The target is a DUF3000 domain-containing protein.

Target sequence: MASDLDAAPPDFRAALLSLRDAPTHPSVRLTEVPAPHRIAPYAAAISGEVDGIEASGRFVILHDPAGQAAWDGTMRIVALVKAVADPEVGRDDLWGEVAWSWLTEALDGAPHRARGGTVTKVTSESFGELADRPGEVSIELRASWTPTTTDLAPHIAAWTDLMAACAGVPPTPHGVRTLPGRTL

Starting binder sequence: NFNFKYATDDSEVNDDSDSDDEVEEDFELTYWVLRQDIEHLYDRLVRAYRSGDREAFRRALRNLIRGIRRLIAFGAHHRKNKALRRLRQ

In silico complex, binder last:
């Protein structure tokens, strides 16, 4: 079927082309993956993984030339970040708010509107014969927003910066605790 | 670099799906998106109600109903495809 970029709507083509040369975080490996079906007439998707760390994400570009009321626009970005967190950081009651604020700061240079999303924390404990195993915390940030230009380079850069920061929540070299998504 | 094999909603597209794993990975994200769309549409309905603009209210209500119908149809479609896939194994 015709997935030729030349046949794509002009705004969608411009948006996708802006991603080809976008500077992104060097620790994040990007792979084009099949886009989700049945959300919009046009969609593309990129998967991200942080080298050597259990952190991954997805960046989805949606386009409906007729517009969708929910987006307040014709284009929508959907971003996912999943990471396994240090258990002590995961016990921080404010982590969700901090992760969200870090996203909003990363998007400061990426013109957009109608931003929203969720931060989900999953905590596991082991019992029985496995009871001496440490607990596990994973974090899933999902966000969507409407870009107001077709230049998506700052948007994908923000997503990869967030993903890398979420992956690099280790103690700093100076022993200072940092919020997820911020390294020192 | 990226080739951008983008998806379309073209009715001329073949309907066979070759990868259950890709469909399942897409399900949760698609569901989340459609839920978020409904939340935004609900916010607009509330704003239109408070403004007293009858036409804005009617538009917002139609948009919300359409969004809810999309979510319901998506869920039903997913359950059908999952059931058909199991029968073909």
């Amino acid at each position: 079927m015709a997935s030729d970029l030349d046949a794509a709507p002009p705004d969608f083509r411009a948006a996708l082309l802006s991603l080809r040369d976008a500077p992104t975080h060097p620790s994040v490996r990007l792979t084009e993956v099949p886009a989700p079906h049945r959300i919009a007439p046009y969609a593309a998707a990129i998967s991200g993984e942080v080298d050597g760390i259990e952190a991954s994400g997805r960046f989805v570009i949606l386009h409906d030339p007729a517009g969708q009321a929910a987006w307040d626009g014709t284009m929508r970005i959907v971003a996912l970040v999943k990471a396994v967190a240090d258990p002590e950081v995961g016990r921080d009651d404010l982590w969700g708010e901090v992760a969200w604020s870090w996203l909003t700061e990363a998007l400061d240079g990426a013109p957009h509107r109608a931003r929203g999303g969720t931060v989900t924390k999953v905590t596991s404990e082991s019992f029985g014969e496995l009871a001496d195993r440490p607990g596990e915390v994973s974090i899933e940030l999902r966000a969507s927003w409407t870009p107001t230009t077709t230049d998506l380079a700052p948007h994908i850069a923000a997503w990869t910066d967030l993903m890398a920061a979420c992956a690099g929540v280790p103690p700093t070299p100076h022993g200072v605790r940092t919020l997820p998504g911020r390294t020192l | 670099n990226f080739n951008f094999k983008y998806a379309t909603d073209d009715s001329e597209v073949n309907d066979d799906s070759d990868s259950d794993d890709e469909v399942e990975e897409d399900f949760e994200l698609t569901y989340w998106v459609l839920r978020q769309d409904i939340e935004h549409l609900y916010d607009r309905l509330v704003r239109a109600y408070r403004s007293g603009d009858r036409e804005a209210f009617r538009r917002a209500l139609r948009n919300l109903i359409r969004g809810i119908r999309r979510l319901i149809a998506f869920g039903a479609h997913h359950r059908k495809n999952k059931a058909l896939r199991r029968l073909r194994q």

All structures and binding changes here are computed predictions, not measurements.

## Step 1: Lys5Val and Arg44Asp

Problem: With the starting binder as the baseline, what follows from Lys5Val in its N-terminal loop and Arg44Asp in helix 1?

Solution: The pair is predicted to bind worse. Val5 keeps the backbone hydrogen bond to target Glu32 and adds contact with target Ala2, but the shorter Asp44 loses arginine's hydrogen bond to the backbone of target Ala69. Either mutation could be responsible, and neither is kept.

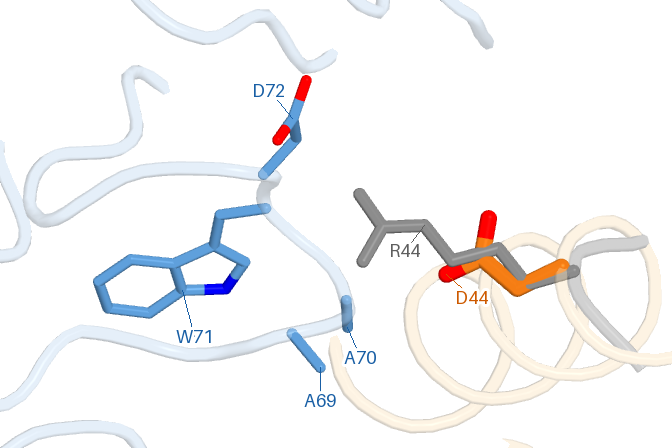
Arg44Asp beside target Ala69, Ala70 and Asp72, with the old side chain gray, the new one orange and target residues blue. Dashes in these pictures mark polar contacts in a single prediction; the text goes by what most predictions agree on, which may be fewer bonds.

## Step 2: Val33Tyr

Problem: How does Val33Tyr, in helix 1, affect the binder?

Solution: The predicted effect is negative, so valine stays. Tyrosine retains contact with target Ile39 and Val78, reaches Leu62 and hydrogen-bonds to Trp71. However, binder Trp32 loses contact with target Val78 and Ser144, and binder Arg70 loses its hydrogen bond to target Ile39. Fitting the hydroxyl-bearing ring may cost more than it returns.

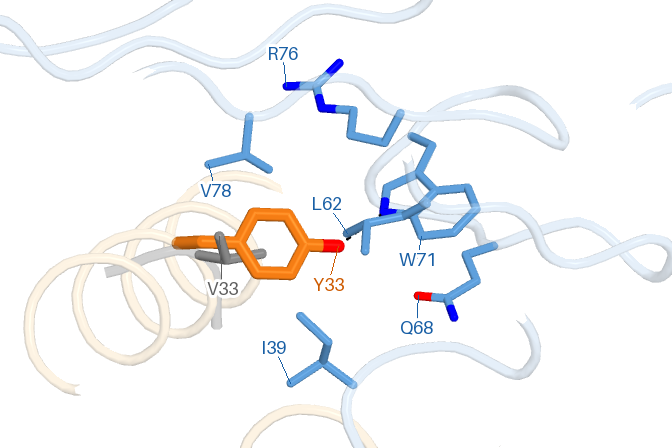
Val33Tyr among target Ile39, Leu62, Trp71 and Val78.

## Step 3: Phe2Tyr and Arg44Leu

Problem: What happens when Phe2Tyr in the loop accompanies Arg44Leu?

Solution: This is a poorer predicted binder, and the baseline stands. Tyr2 trades target Leu30 for Leu19, while Leu44 rests against target Ala69 but cannot replace arginine's hydrogen bond. The two effects cannot be separated.

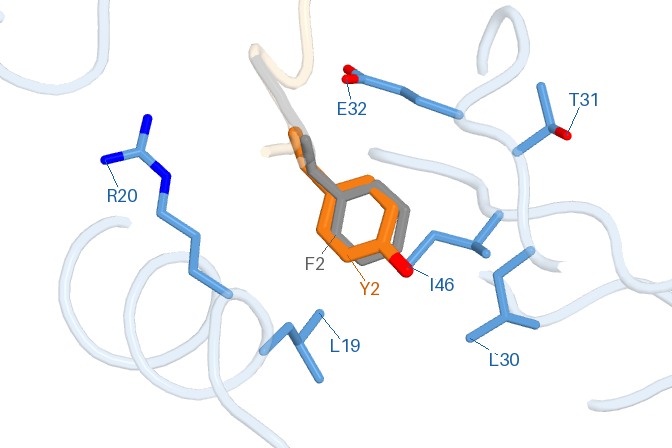
Phe2Tyr near target Leu19, Leu30, Glu32 and Ile46.

## Step 4: Thr30Leu and Val33Phe

Problem: What do Thr30Leu and Val33Phe, a turn apart on helix 1, do together?

Solution: The design is predicted to bind better and becomes the baseline. Where Thr30 meets only target Ile39, leucine also reaches Pro36, Val60 and Val78. Phe33 leaves target Ile39 and settles against Leu62, Trp71, Arg76, Val78 and Ser144, although binder Trp32 loses its hydrogen bond to target Thr118 and some packing.

Fuller coverage of a largely hydrophobic surface probably explains the gain. Phenylalanine may suit it better than tyrosine, but Leu30 could equally deserve the credit.

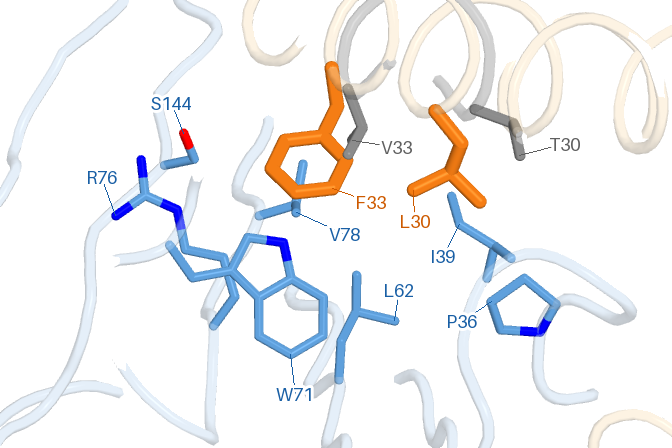
Thr30Leu and Val33Phe with target Pro36, Ile39, Leu62, Trp71 and Val78.

## Step 5: Phe4Leu

Problem: Does Phe4Leu, which removes a ring from the loop, matter?

Solution: Predicted binding is about the same, and Phe4 stays. Leucine still touches target Leu16, Leu19 and Ile46 and preserves the backbone hydrogen bond to Glu32. This patch seems content with a smaller hydrophobic side chain.

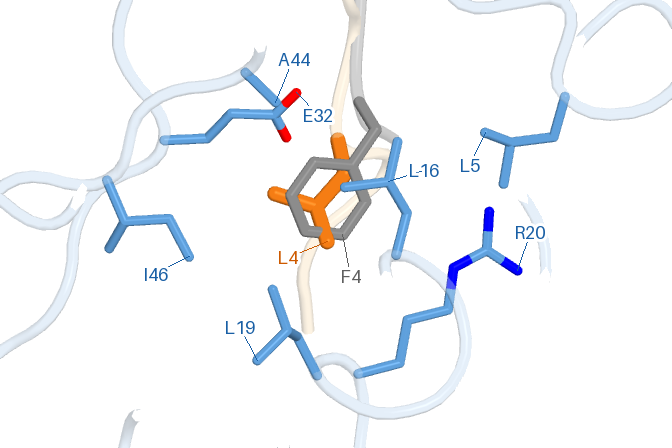
Phe4Leu beside target Leu16, Leu19 and Ile46.

## Step 6: His40Lys

Problem: How does His40Lys, farther along helix 1, fare?

Solution: It gives a better predicted binder and is carried forward. Histidine simply leans on target Ala70. Lysine keeps that contact, hydrogen-bonds to the same residue's backbone and forms a salt bridge with target Asp72. Its reach and positive charge likely suit this acidic spot.

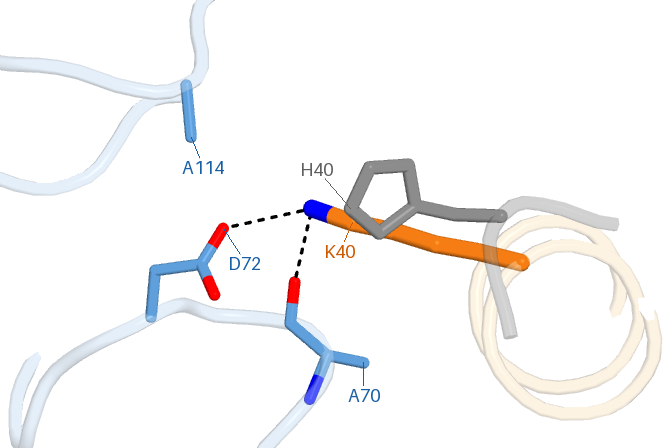
His40Lys with target Ala70 and Asp72.

## Step 7: Arg66Lys

Problem: What is the effect of Arg66Lys in helix 2?

Solution: The predicted effect is neutral, so Arg66 remains. Both side chains form a salt bridge with target Asp64, which may be why they are interchangeable. Lysine's added hydrogen bond to the backbone of target Gly67 brings no clear benefit.

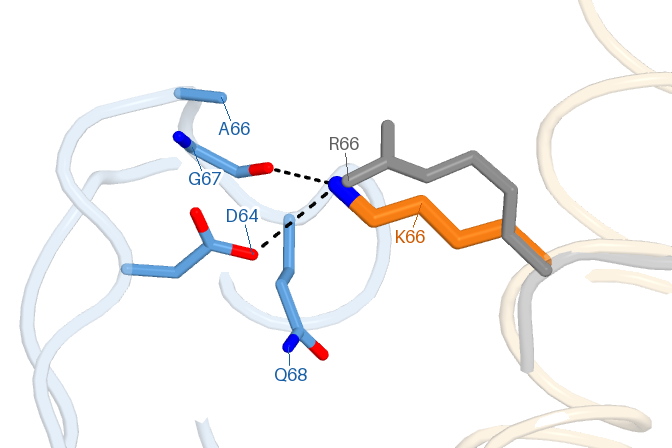
Arg66Lys near target Asp64 and Gly67.

## Step 8: Asp26Pro

Problem: What does Asp26Pro do in helix 1?

Solution: The variant is predicted to bind worse and is dropped. Aspartate forms a salt bridge with target Arg58, whereas proline only grazes it. The lost charge pairing is a plausible cause, and proline, lacking a backbone amide hydrogen, may also disturb the helix.

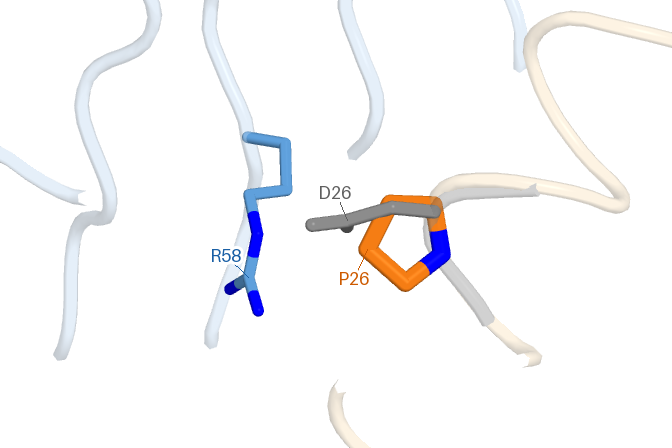
Asp26Pro beside target Arg58.

## Step 9: Asn1Gln and Arg44Glu

Problem: How does Asn1Gln at the binder's tip combine with the charge reversal Arg44Glu?

Solution: Predicted binding hardly moves, and neither is adopted. Gln1 turns a glancing contact with target Arg20 into a hydrogen bond to its backbone. Glu44 has no lasting target contact, and binder positions 40 and 44 both lose their salt bridges to target Asp72. Gains elsewhere, including a hydrogen bond from binder Asp37 to target Trp71, may compensate.

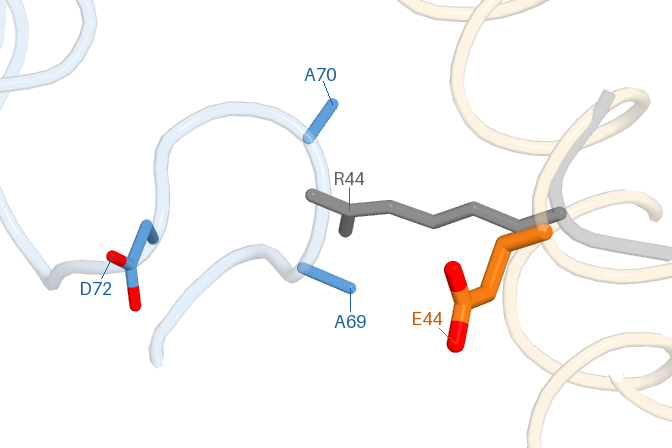
Arg44Glu with target Ala69, Ala70 and Asp72.

## Step 10: Arg44Phe and Asn63Tyr

Problem: What if Arg44Phe and Asn63Tyr add an aromatic ring to each helix?

Solution: The result is a comparable predicted binder, leaving the baseline unchanged. Both rings lie against target Ala69, which the original residues already contact. Arginine's hydrogen bond and the salt bridges to target Asp72 disappear, perhaps offset by binder Leu34 and Arg70 meeting target Ile39.

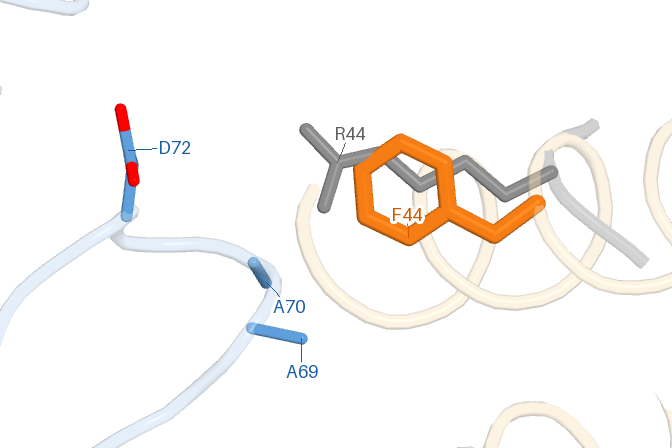
Arg44Phe near target Ala69, Ala70 and Asp72.

## Step 11: Ser11Thr

Problem: How does the loop respond to Ser11Thr?

Solution: The design is predicted to bind about as well, so serine stays. Both residues carry a hydroxyl, and both hydrogen-bond to target His37 and, through the backbone, Arg38. The extra methyl group appears to matter little.

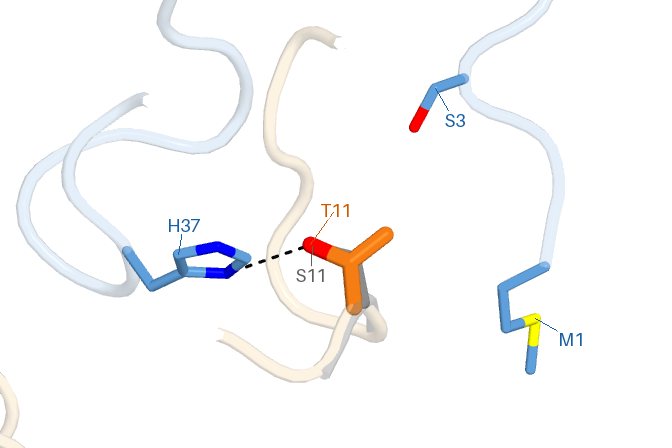
Ser11Thr with target Met1, Ser3 and His37.

## Step 12: Ser17Asp and His77Asn

Problem: What comes of Ser17Asp in the loop plus His77Asn in helix 2?

Solution: The predicted effect is negligible, and neither is kept. Ser17 only brushes target Pro34, so there is probably little to lose when aspartate gives up that contact. Asn77 lets go of target His37 but stays against Arg38.

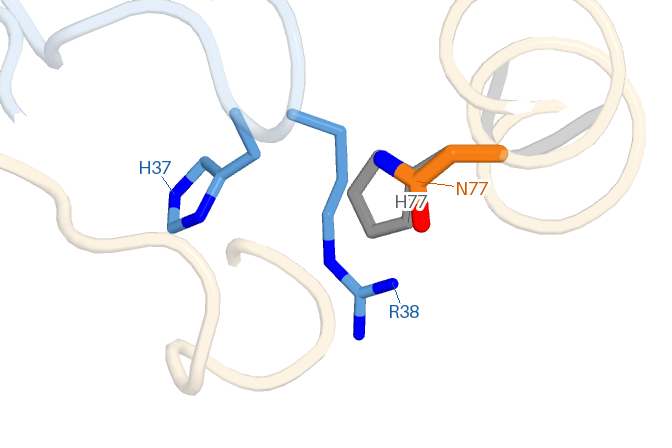
His77Asn beside target His37 and Arg38.

## Step 13: Asp18Leu

Problem: What happens when Asp18Leu removes a charge from the loop?

Solution: The predicted effect is positive, and Leu18 joins the baseline. Aspartate touches target Pro34, while leucine covers Val33 as well. These nonpolar residues likely prefer a hydrocarbon neighbor to a carboxylate. Binder Ser11 and Glu12 also gain backbone hydrogen bonds to target His37, suggesting a better-seated loop.

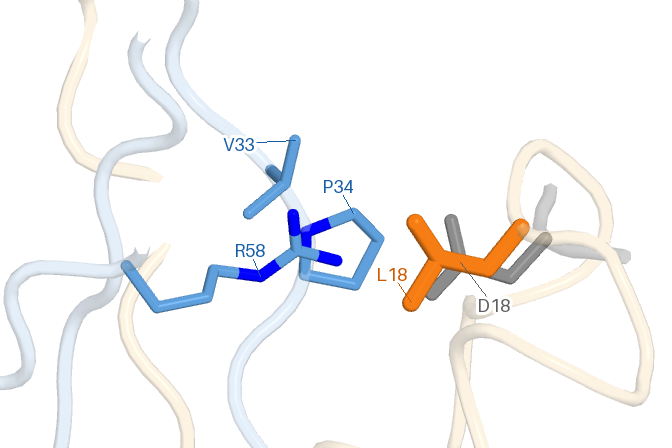
Asp18Leu with target Val33 and Pro34.

## Step 14: Tyr6Ser

Problem: How does Tyr6Ser, earlier in the loop, compare?

Solution: It makes a poorer predicted binder, so Tyr6 stays. Tyrosine nestles among target Asp4, Leu5, Ala8, Phe12 and Tyr42, hydrogen-bonding to the backbones of Asp4 and Ala8. Serine manages only a backbone hydrogen bond to target Asp4 and is probably too small to fill the site.

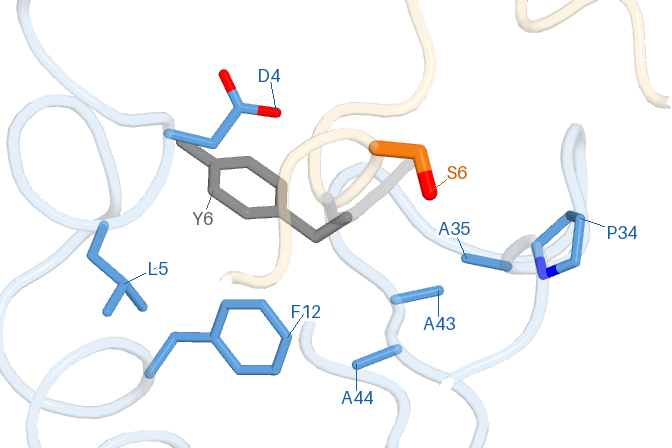
Tyr6Ser near target Asp4, Leu5 and Phe12.

## Step 15: Ser11Leu and Leu18Tyr

Problem: What do the loop mutations Ser11Leu and Leu18Tyr do together?

Solution: The pair is predicted to bind worse and is set aside. Leu11 loses serine's hydrogen bonds to target His37, and binder Asp9 and Glu12 lose backbone hydrogen bonds too. Tyr18 keeps target Pro34 but not Val33. Either mutation, or both, could be loosening the loop.

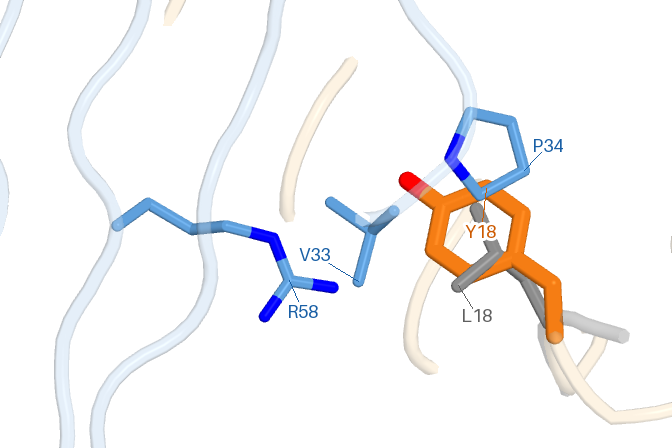
Leu18Tyr beside target Val33 and Pro34.

## What this target wants

The best design carries Asp18Leu, Thr30Leu, Val33Phe and His40Lys. It is predicted to bind far better than the start, with a confidently modelled interface.

Final binder sequence: NFNFKYATDDSEVNDDSLSDDEVEEDFELLYWFLRQDIEKLYDRLVRAYRSGDREAFRRALRNLIRGIRRLIAFGAHHRKNKALRRLRQ

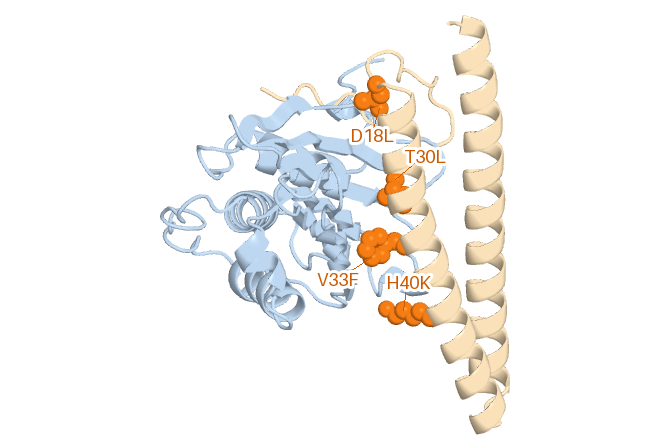
The final complex, with the target pale blue, the binder pale orange and side chains that differ from the start as orange spheres.

Along the binder's loop, the predictions favor hydrophobic residues at positions 2 and 4, with phenylalanine or leucine serving at 4. They also favor tyrosine's large ring at 6, a small hydroxyl side chain at 11 for target His37, and leucine at 18 against target Val33 and Pro34.

On helix 1, they favor Leu30 and Phe33, tested only together, over the hydrophobic surface around target Ile39 and Val78. Complementary charges flank this pair, with binder Asp26 facing target Arg58 and binder Lys40 facing target Asp72. Position 44 is less clear, since it is never changed alone.

The predictions argue against serine at 6, proline at 26 and, at least alongside Thr30, tyrosine at 33. They also disfavor combining leucine at 11 with tyrosine at 18.